The target is a bacterial FMN reductase.

Target sequence: MKIIGLSGSIAGNKTRIAVNYTLKKIKELSPEMEVELVDLADYNMEFSDGRDYRDYTGDTKKLIEKLIQADAYVIGTPTYQSSIPGVLKNVFDLLPVDSFKDKVISIISTAGSEKHYLSAEYQLKPILYYMKAIVVPKYVFLEDKHYRAGEIVADEISFRLERLAQDTLDSIDSYKILLQRKEDSYDF

Starting minibinder: GSRPFLNFDDYTDDEIQQMYQFALDLLDQYESPDGFYDDTEDDRAFIEILREAIEEFEAYLAEQ

The two are predicted to dock like this:
Amino acid sequence: MKIIGLSGSIAGNKTRIAVNYTLKKIKELSPEMEVELVDLADYNMEFSDGRDYRDYTGDTKKLIEKLIQADAYVIGTPTYQSSIPGVLKNVFDLLPVDSFKDKVISIISTAGSEKHYLSAEYQLKPILYYMKAIVVPKYVFLEDKHYRAGEIVADEISFRLERLAQDTLDSIDSYKILLQRKEDSYDF
Amino acid sequence: GSRPFLNFDDYTDDEIQQMYQFALDLLDQYESPDGFYDDTEDDRAFIEILREAIEEFEAYLAEQ
């Protein structure tokens, strides 16, 4: 079982820090889980032109192939212009539309101020639902004030990220049970 | 033909409550306007399985 933490920012490090913190907690709670941090800042991505991802080369194809192989995700997004970054939207445009089917996704949202706390609800969740993801309902919202010197320093945020890690694992397990019942019903 | 969703004796009451809440949240995701599915035969069948599972959880929890 592999969980990818996807950091959807190419500027700064706050989104990546929160995603990586959550992945570490997932690994502590479930030591057998394979976790991997994927930071969009490490990739030189092309814009989607509507072609199948396999027709691209380089970082574009490599990133999409890596993402498809995960069984679940922790997606971190900063807020750019009241929405998700264009670079993150581009990743979704490159993925096959059913890439998230039967996969649990939890969300971390970062922003400069609390005015944007609903951005993930209205701007990210609809995309993930369309792509058939099983979205963990509660996401964690972080502001600049929750960080100091490259670390998360707000205890309530650390607690919420630990709860998100547990909710991610619990959702994976609960969905497996439901999915097994669905597959068994097709045997009639 | 349905069979028991799961063996409730294998789980704690807290685990059963969590699985029940997960099933409710998942049903809401399918029925929400923002969480619309493709209305395929596969999706319709899964919603019925989900409703059946919720009923089994509710029956079990009502007897506790």

All structures and shifts in binding described here are computed predictions, unconfirmed by measurement.

## Step 1: F22Q and I49Q

With F22Q and I49Q, the design ranks far worse than the start. Phe22, on the binder's first helix, originally nestles among target Ile134, Ser171, Ser174, Tyr175 and Leu178, while Ile49, on its second, lies against target Arg181 and Lys182. The variant has no reliable placement, plausibly because polar amides replace nonpolar packing surfaces.

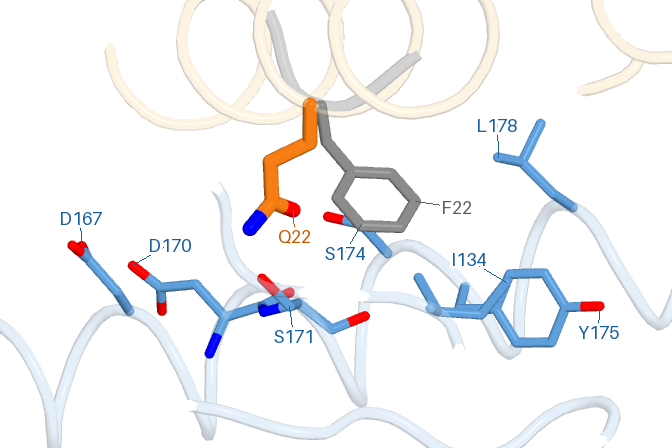
F22Q overlaid on the earlier pose, with the old side chain gray, the new one orange and target residues, including Ile134 and Tyr175, blue. These views use one predicted model apiece and draw its polar contacts as dashes; a bond that most other predictions lack is treated as absent in the text.

## Step 2: F46M and E56Q

F46M and E56Q make the modelled interaction much stronger, and this becomes the working design. On the binder's second helix, Met46 keeps phenylalanine's target partners, Tyr175, Leu178 and Lys182, while Gln56 gives up a salt bridge to target Arg181. Binder Asp42 and Ala45 gain packing against target Lys182. Flexible methionine may let the helix settle better, though either change could be responsible.

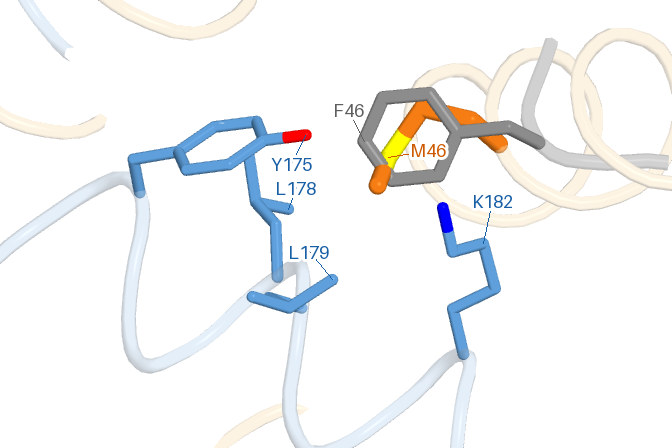
F46M beside target Tyr175, Leu178 and Lys182.

## Step 3: D42K and D43E

The variant carrying D42K and D43E is inferior to the working design by the score. Binder Asp42, on the second helix, forms salt bridges with target Lys101 and Lys182 and a hydrogen bond with target Tyr186. Lysine loses these and brings a positive charge near Lys101, which probably explains the decline. Binder position 43 only grazes target Lys132 with either acid.

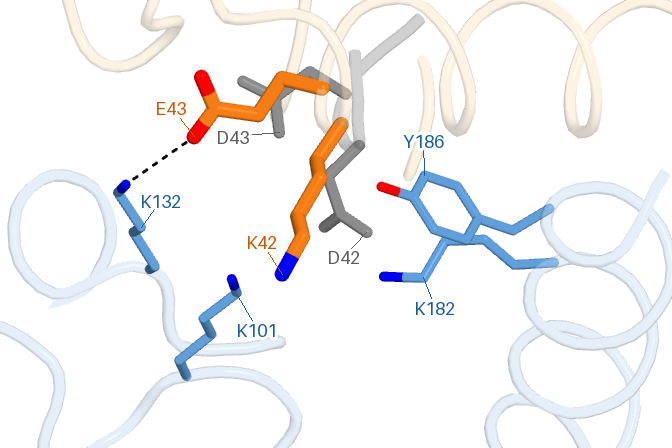
D42K and D43E with target Lys101, Lys132, Lys182 and Tyr186.

## Step 4: M19T and E52D

M19T with E52D is less likely to bind, by the model. On the binder's first helix, Thr19 rests against target Ser174 and Ile177, which methionine only brushes; on the second, Asp52 preserves a salt bridge to target Arg181. These local contacts do not explain the setback. The cost may lie at target Lys182, which loses its contacts with binder Asp42 and Ala45.

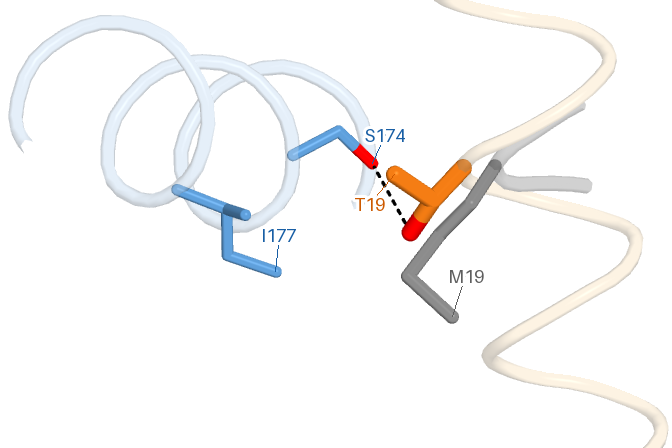
M19T next to target Ser174 and Ile177.

## Step 5: F22N and Q29V

Combining F22N and Q29V greatly weakens the modelled interaction, and no dependable pose emerges. Binder Gln29, on the first helix, normally leans on target Tyr129 and hydrogen-bonds to the backbone of target Ala133 and Val135. Valine's side chain cannot make those bonds, and small, polar asparagine seems a poor substitute for the ring of binder Phe22.

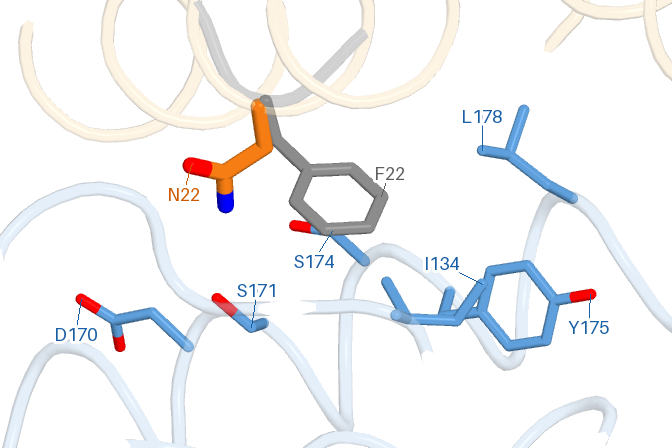
F22N superimposed on the earlier pose, among target Ile134, Tyr175 and Leu178.

## Step 6: L26I and D42Q

L26I and D42Q together rank far worse. On the binder's first helix, Ile26 retains leucine's contact with target Ile134 but loses target Tyr175. Neutral binder Gln42 merely rests against target Tyr186, without aspartate's hydrogen bond or salt bridges. Binder Met46 also loses Tyr175, so poorer packing and lost charge pairing may both contribute.

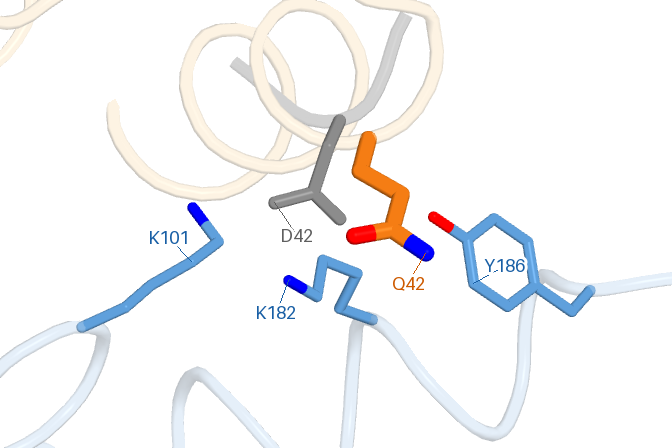
D42Q with target Lys101, Lys182 and Tyr186.

## Step 7: F5W and F22Y

By the score, the pairing of F5W and F22Y is far inferior. In the binder's N-terminal loop, Phe5 covers target Ile177 and Leu178; tryptophan lies against target Arg181 instead, and binder Arg3 and Pro4 lose their backbone hydrogen bonds to that arginine. Binder Tyr22 keeps most of phenylalanine's partners but loses target Ile134. Either site may be too snug for a larger aromatic side chain.

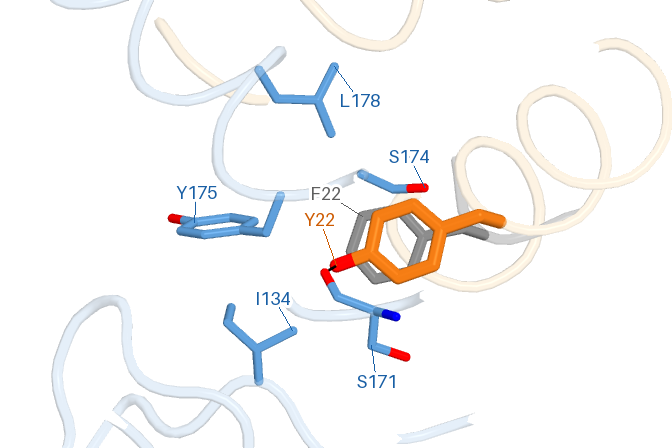
F22Y amid target Ile134, Ser171, Ser174, Tyr175 and Leu178.

## Step 8: Q29W and F36L

The modelled interaction gets weaker with Q29W and F36L. Binder Trp29 still meets target Tyr129 but lacks glutamine's hydrogen bonds to the target backbone. In a binder loop, Phe36 lies against target Tyr129 and Lys132, with a backbone hydrogen bond to the latter, whereas leucine hardly reaches either. Both changes appear to loosen this part of the interface.

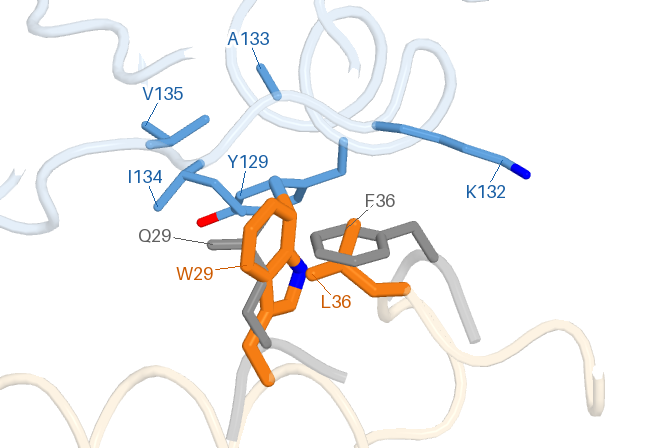
Q29W and F36L near target Tyr129, Lys132, Ala133 and Val135.

## Step 9: M46Y and A53L

M46Y and A53L leave the ranking about level, and neither is kept. Binder Tyr46 leaves methionine's partners for target Asp102 and Glu183, hydrogen-bonding to the former. On the same helix, Leu53 presses on target Leu178, which alanine only skims. The pose shifts, and new packing by binder Leu6, Tyr11 and Met19 may offset contacts lost by binder Arg3, Pro4 and Phe5.

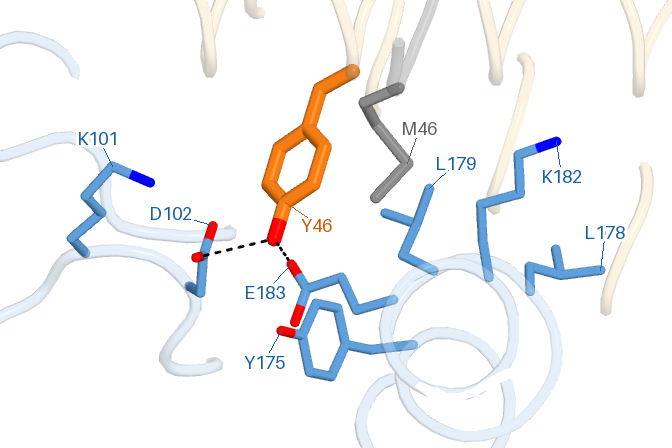
M46Y with target Asp102, Tyr175, Leu178, Lys182 and Glu183.

## Step 10: A45L and F57Y

With A45L and F57Y, the model finds binding more likely, and both join the working design. On the binder's second helix, Leu45 keeps alanine's contacts with target Lys182 and Tyr186 and also reaches Ser185. Binder Tyr57 brushes target Ile177, where phenylalanine has no lasting contact, and binder Met19 now settles against Ile177 too. Leucine plausibly fills spare room, although its effect is not isolated.

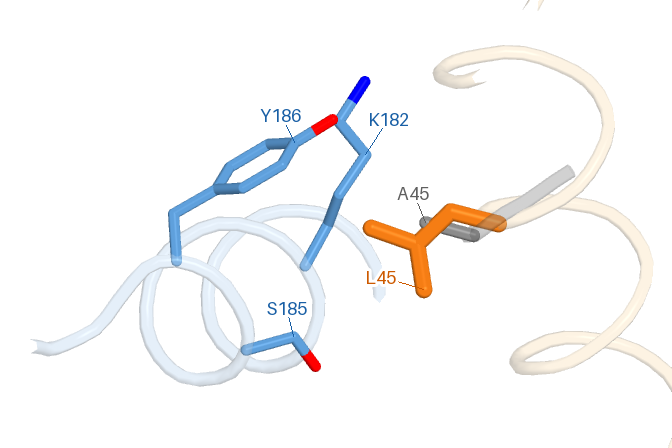
A45L alongside target Lys182, Ser185 and Tyr186.

## Step 11: R3I and F22I

R3I plus F22I ranks far below the updated working design. In the binder's loop, Ile3 keeps the packing and backbone hydrogen bond with target Arg181 while removing a nearby like charge, which looks harmless. Binder Ile22, however, makes only glancing contact with target Ile134, Pro137 and Ser171. Losing the ring's broad packing is the likelier cause.

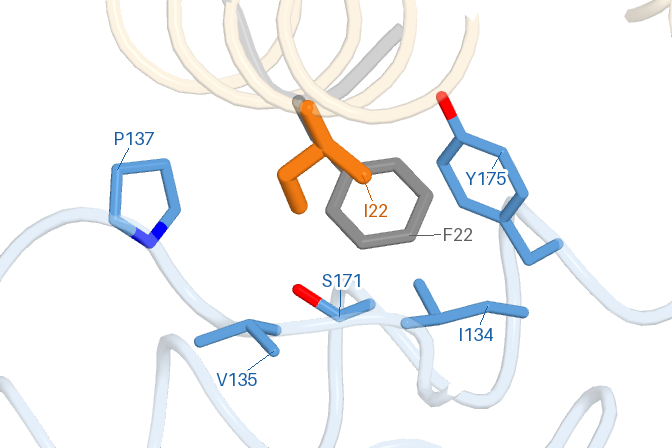
F22I, with the old binder overlaid on the new pose, near target Ile134, Pro137 and Ser171.

## Step 12: Q18I and L50I

Q18I and L50I give a design that is superior by the score, and both are carried forward. On the binder's first helix, Ile18 sits against target Asp170, as glutamine does. On its second, Ile50 has less contact with target Leu178 than leucine has. The contacts do not account for this gain.

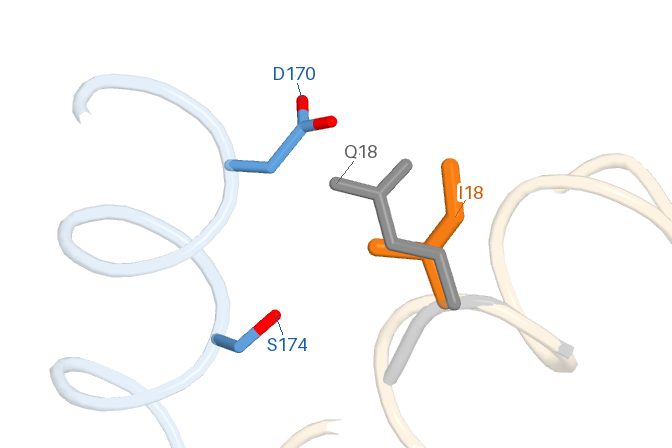
Q18I beside target Asp170 and Ser174.

## Step 13: Y11I and I49E

Y11I and I49E make binding much less likely, by the model. Binder loop position 11 loses its faint contact with target Ile177. Binder Glu49 gains a salt bridge to target Arg181 but gives up isoleucine's packing on target Leu178, and binder Arg3 and Pro4 lose their backbone bonds to Arg181. A new charge pair apparently need not repay the contacts lost around it.

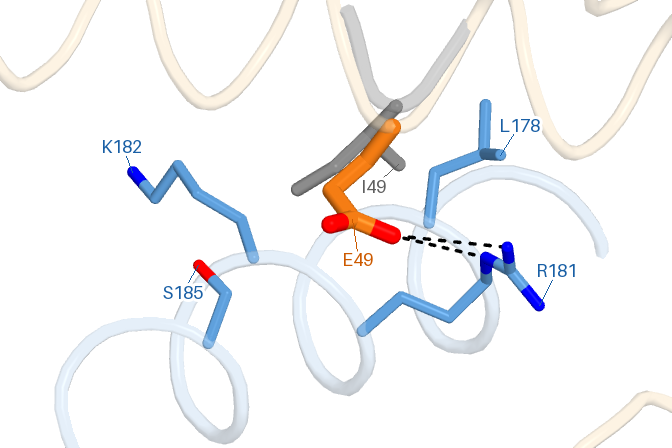
I49E with target Leu178, Arg181 and Lys182.

## Step 14: L26I and M46V

The modelled interaction becomes far weaker with L26I and M46V. Binder Ile26 again holds target Ile134 without Tyr175, while binder Val46 keeps target Lys182 but loses Tyr175 and Leu178. Both new side chains branch close to the backbone and seem to lack the shape or reach to cover this hydrophobic patch.

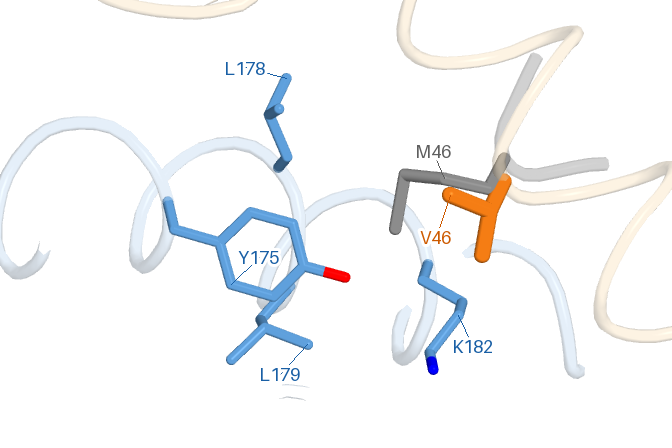
M46V near target Tyr175, Leu178 and Lys182.

## Step 15: F22L and E41V

The design with F22L and E41V ranks far worse, and it cannot be placed with confidence. Glu41, on the binder's second helix, only grazes target Tyr186 beforehand, so suspicion falls mainly on the loss of binder Phe22. Leucine is also nonpolar, suggesting that hydrophobicity alone is insufficient there.

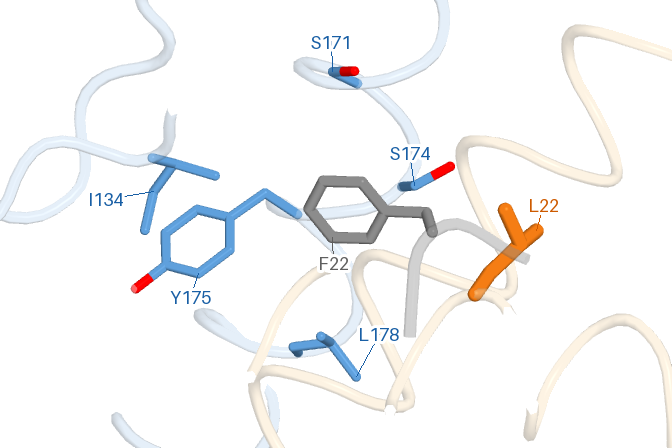
F22L overlaid on the earlier pose, among target Ile134, Tyr175 and Leu178.

## What the predictions favor

The best design carries F46M, E56Q, A45L, F57Y, Q18I and L50I. It ranks far better than the start, and its interface is predicted with confidence.

Final sequence: GSRPFLNFDDYTDDEIQIMYQFALDLLDQYESPDGFYDDTEDDRLMIEIIREAIEQYEAYLAEQ

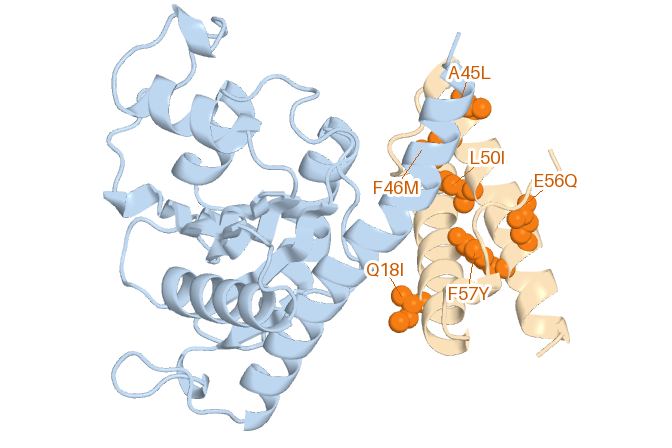
The final complex, with the target pale blue, the binder pale orange and side chains that differ from the start as orange spheres.

The predictions favor a hydrophobic core over target Ile134, Tyr175 and Leu178. The binder supplies it with phenylalanine at 22, leucine at 26, long and flexible methionine at 46, and isoleucine at 49. Leucine at 45 and isoleucine at 18 accompany gains, though each arrives with a second change.

Around that core, the model prefers binder Asp42 paired with target Lys101 and Lys182, binder Gln29 bonded to the target backbone, and phenylalanines at binder loop positions 5 and 36. Binder Asp38 and Asp43 add salt bridges to target Lys132, as binder Glu52 does to target Arg181.

The predictions argue most consistently against replacing binder Phe22, whether with a polar residue, an aliphatic one or tyrosine. They also disfavor designs with isoleucine at 26, valine at 46, a neutral or positive residue at 42, a polar one at 49, or valine or tryptophan at 29. Because all changes come in pairs, each preference remains an inference.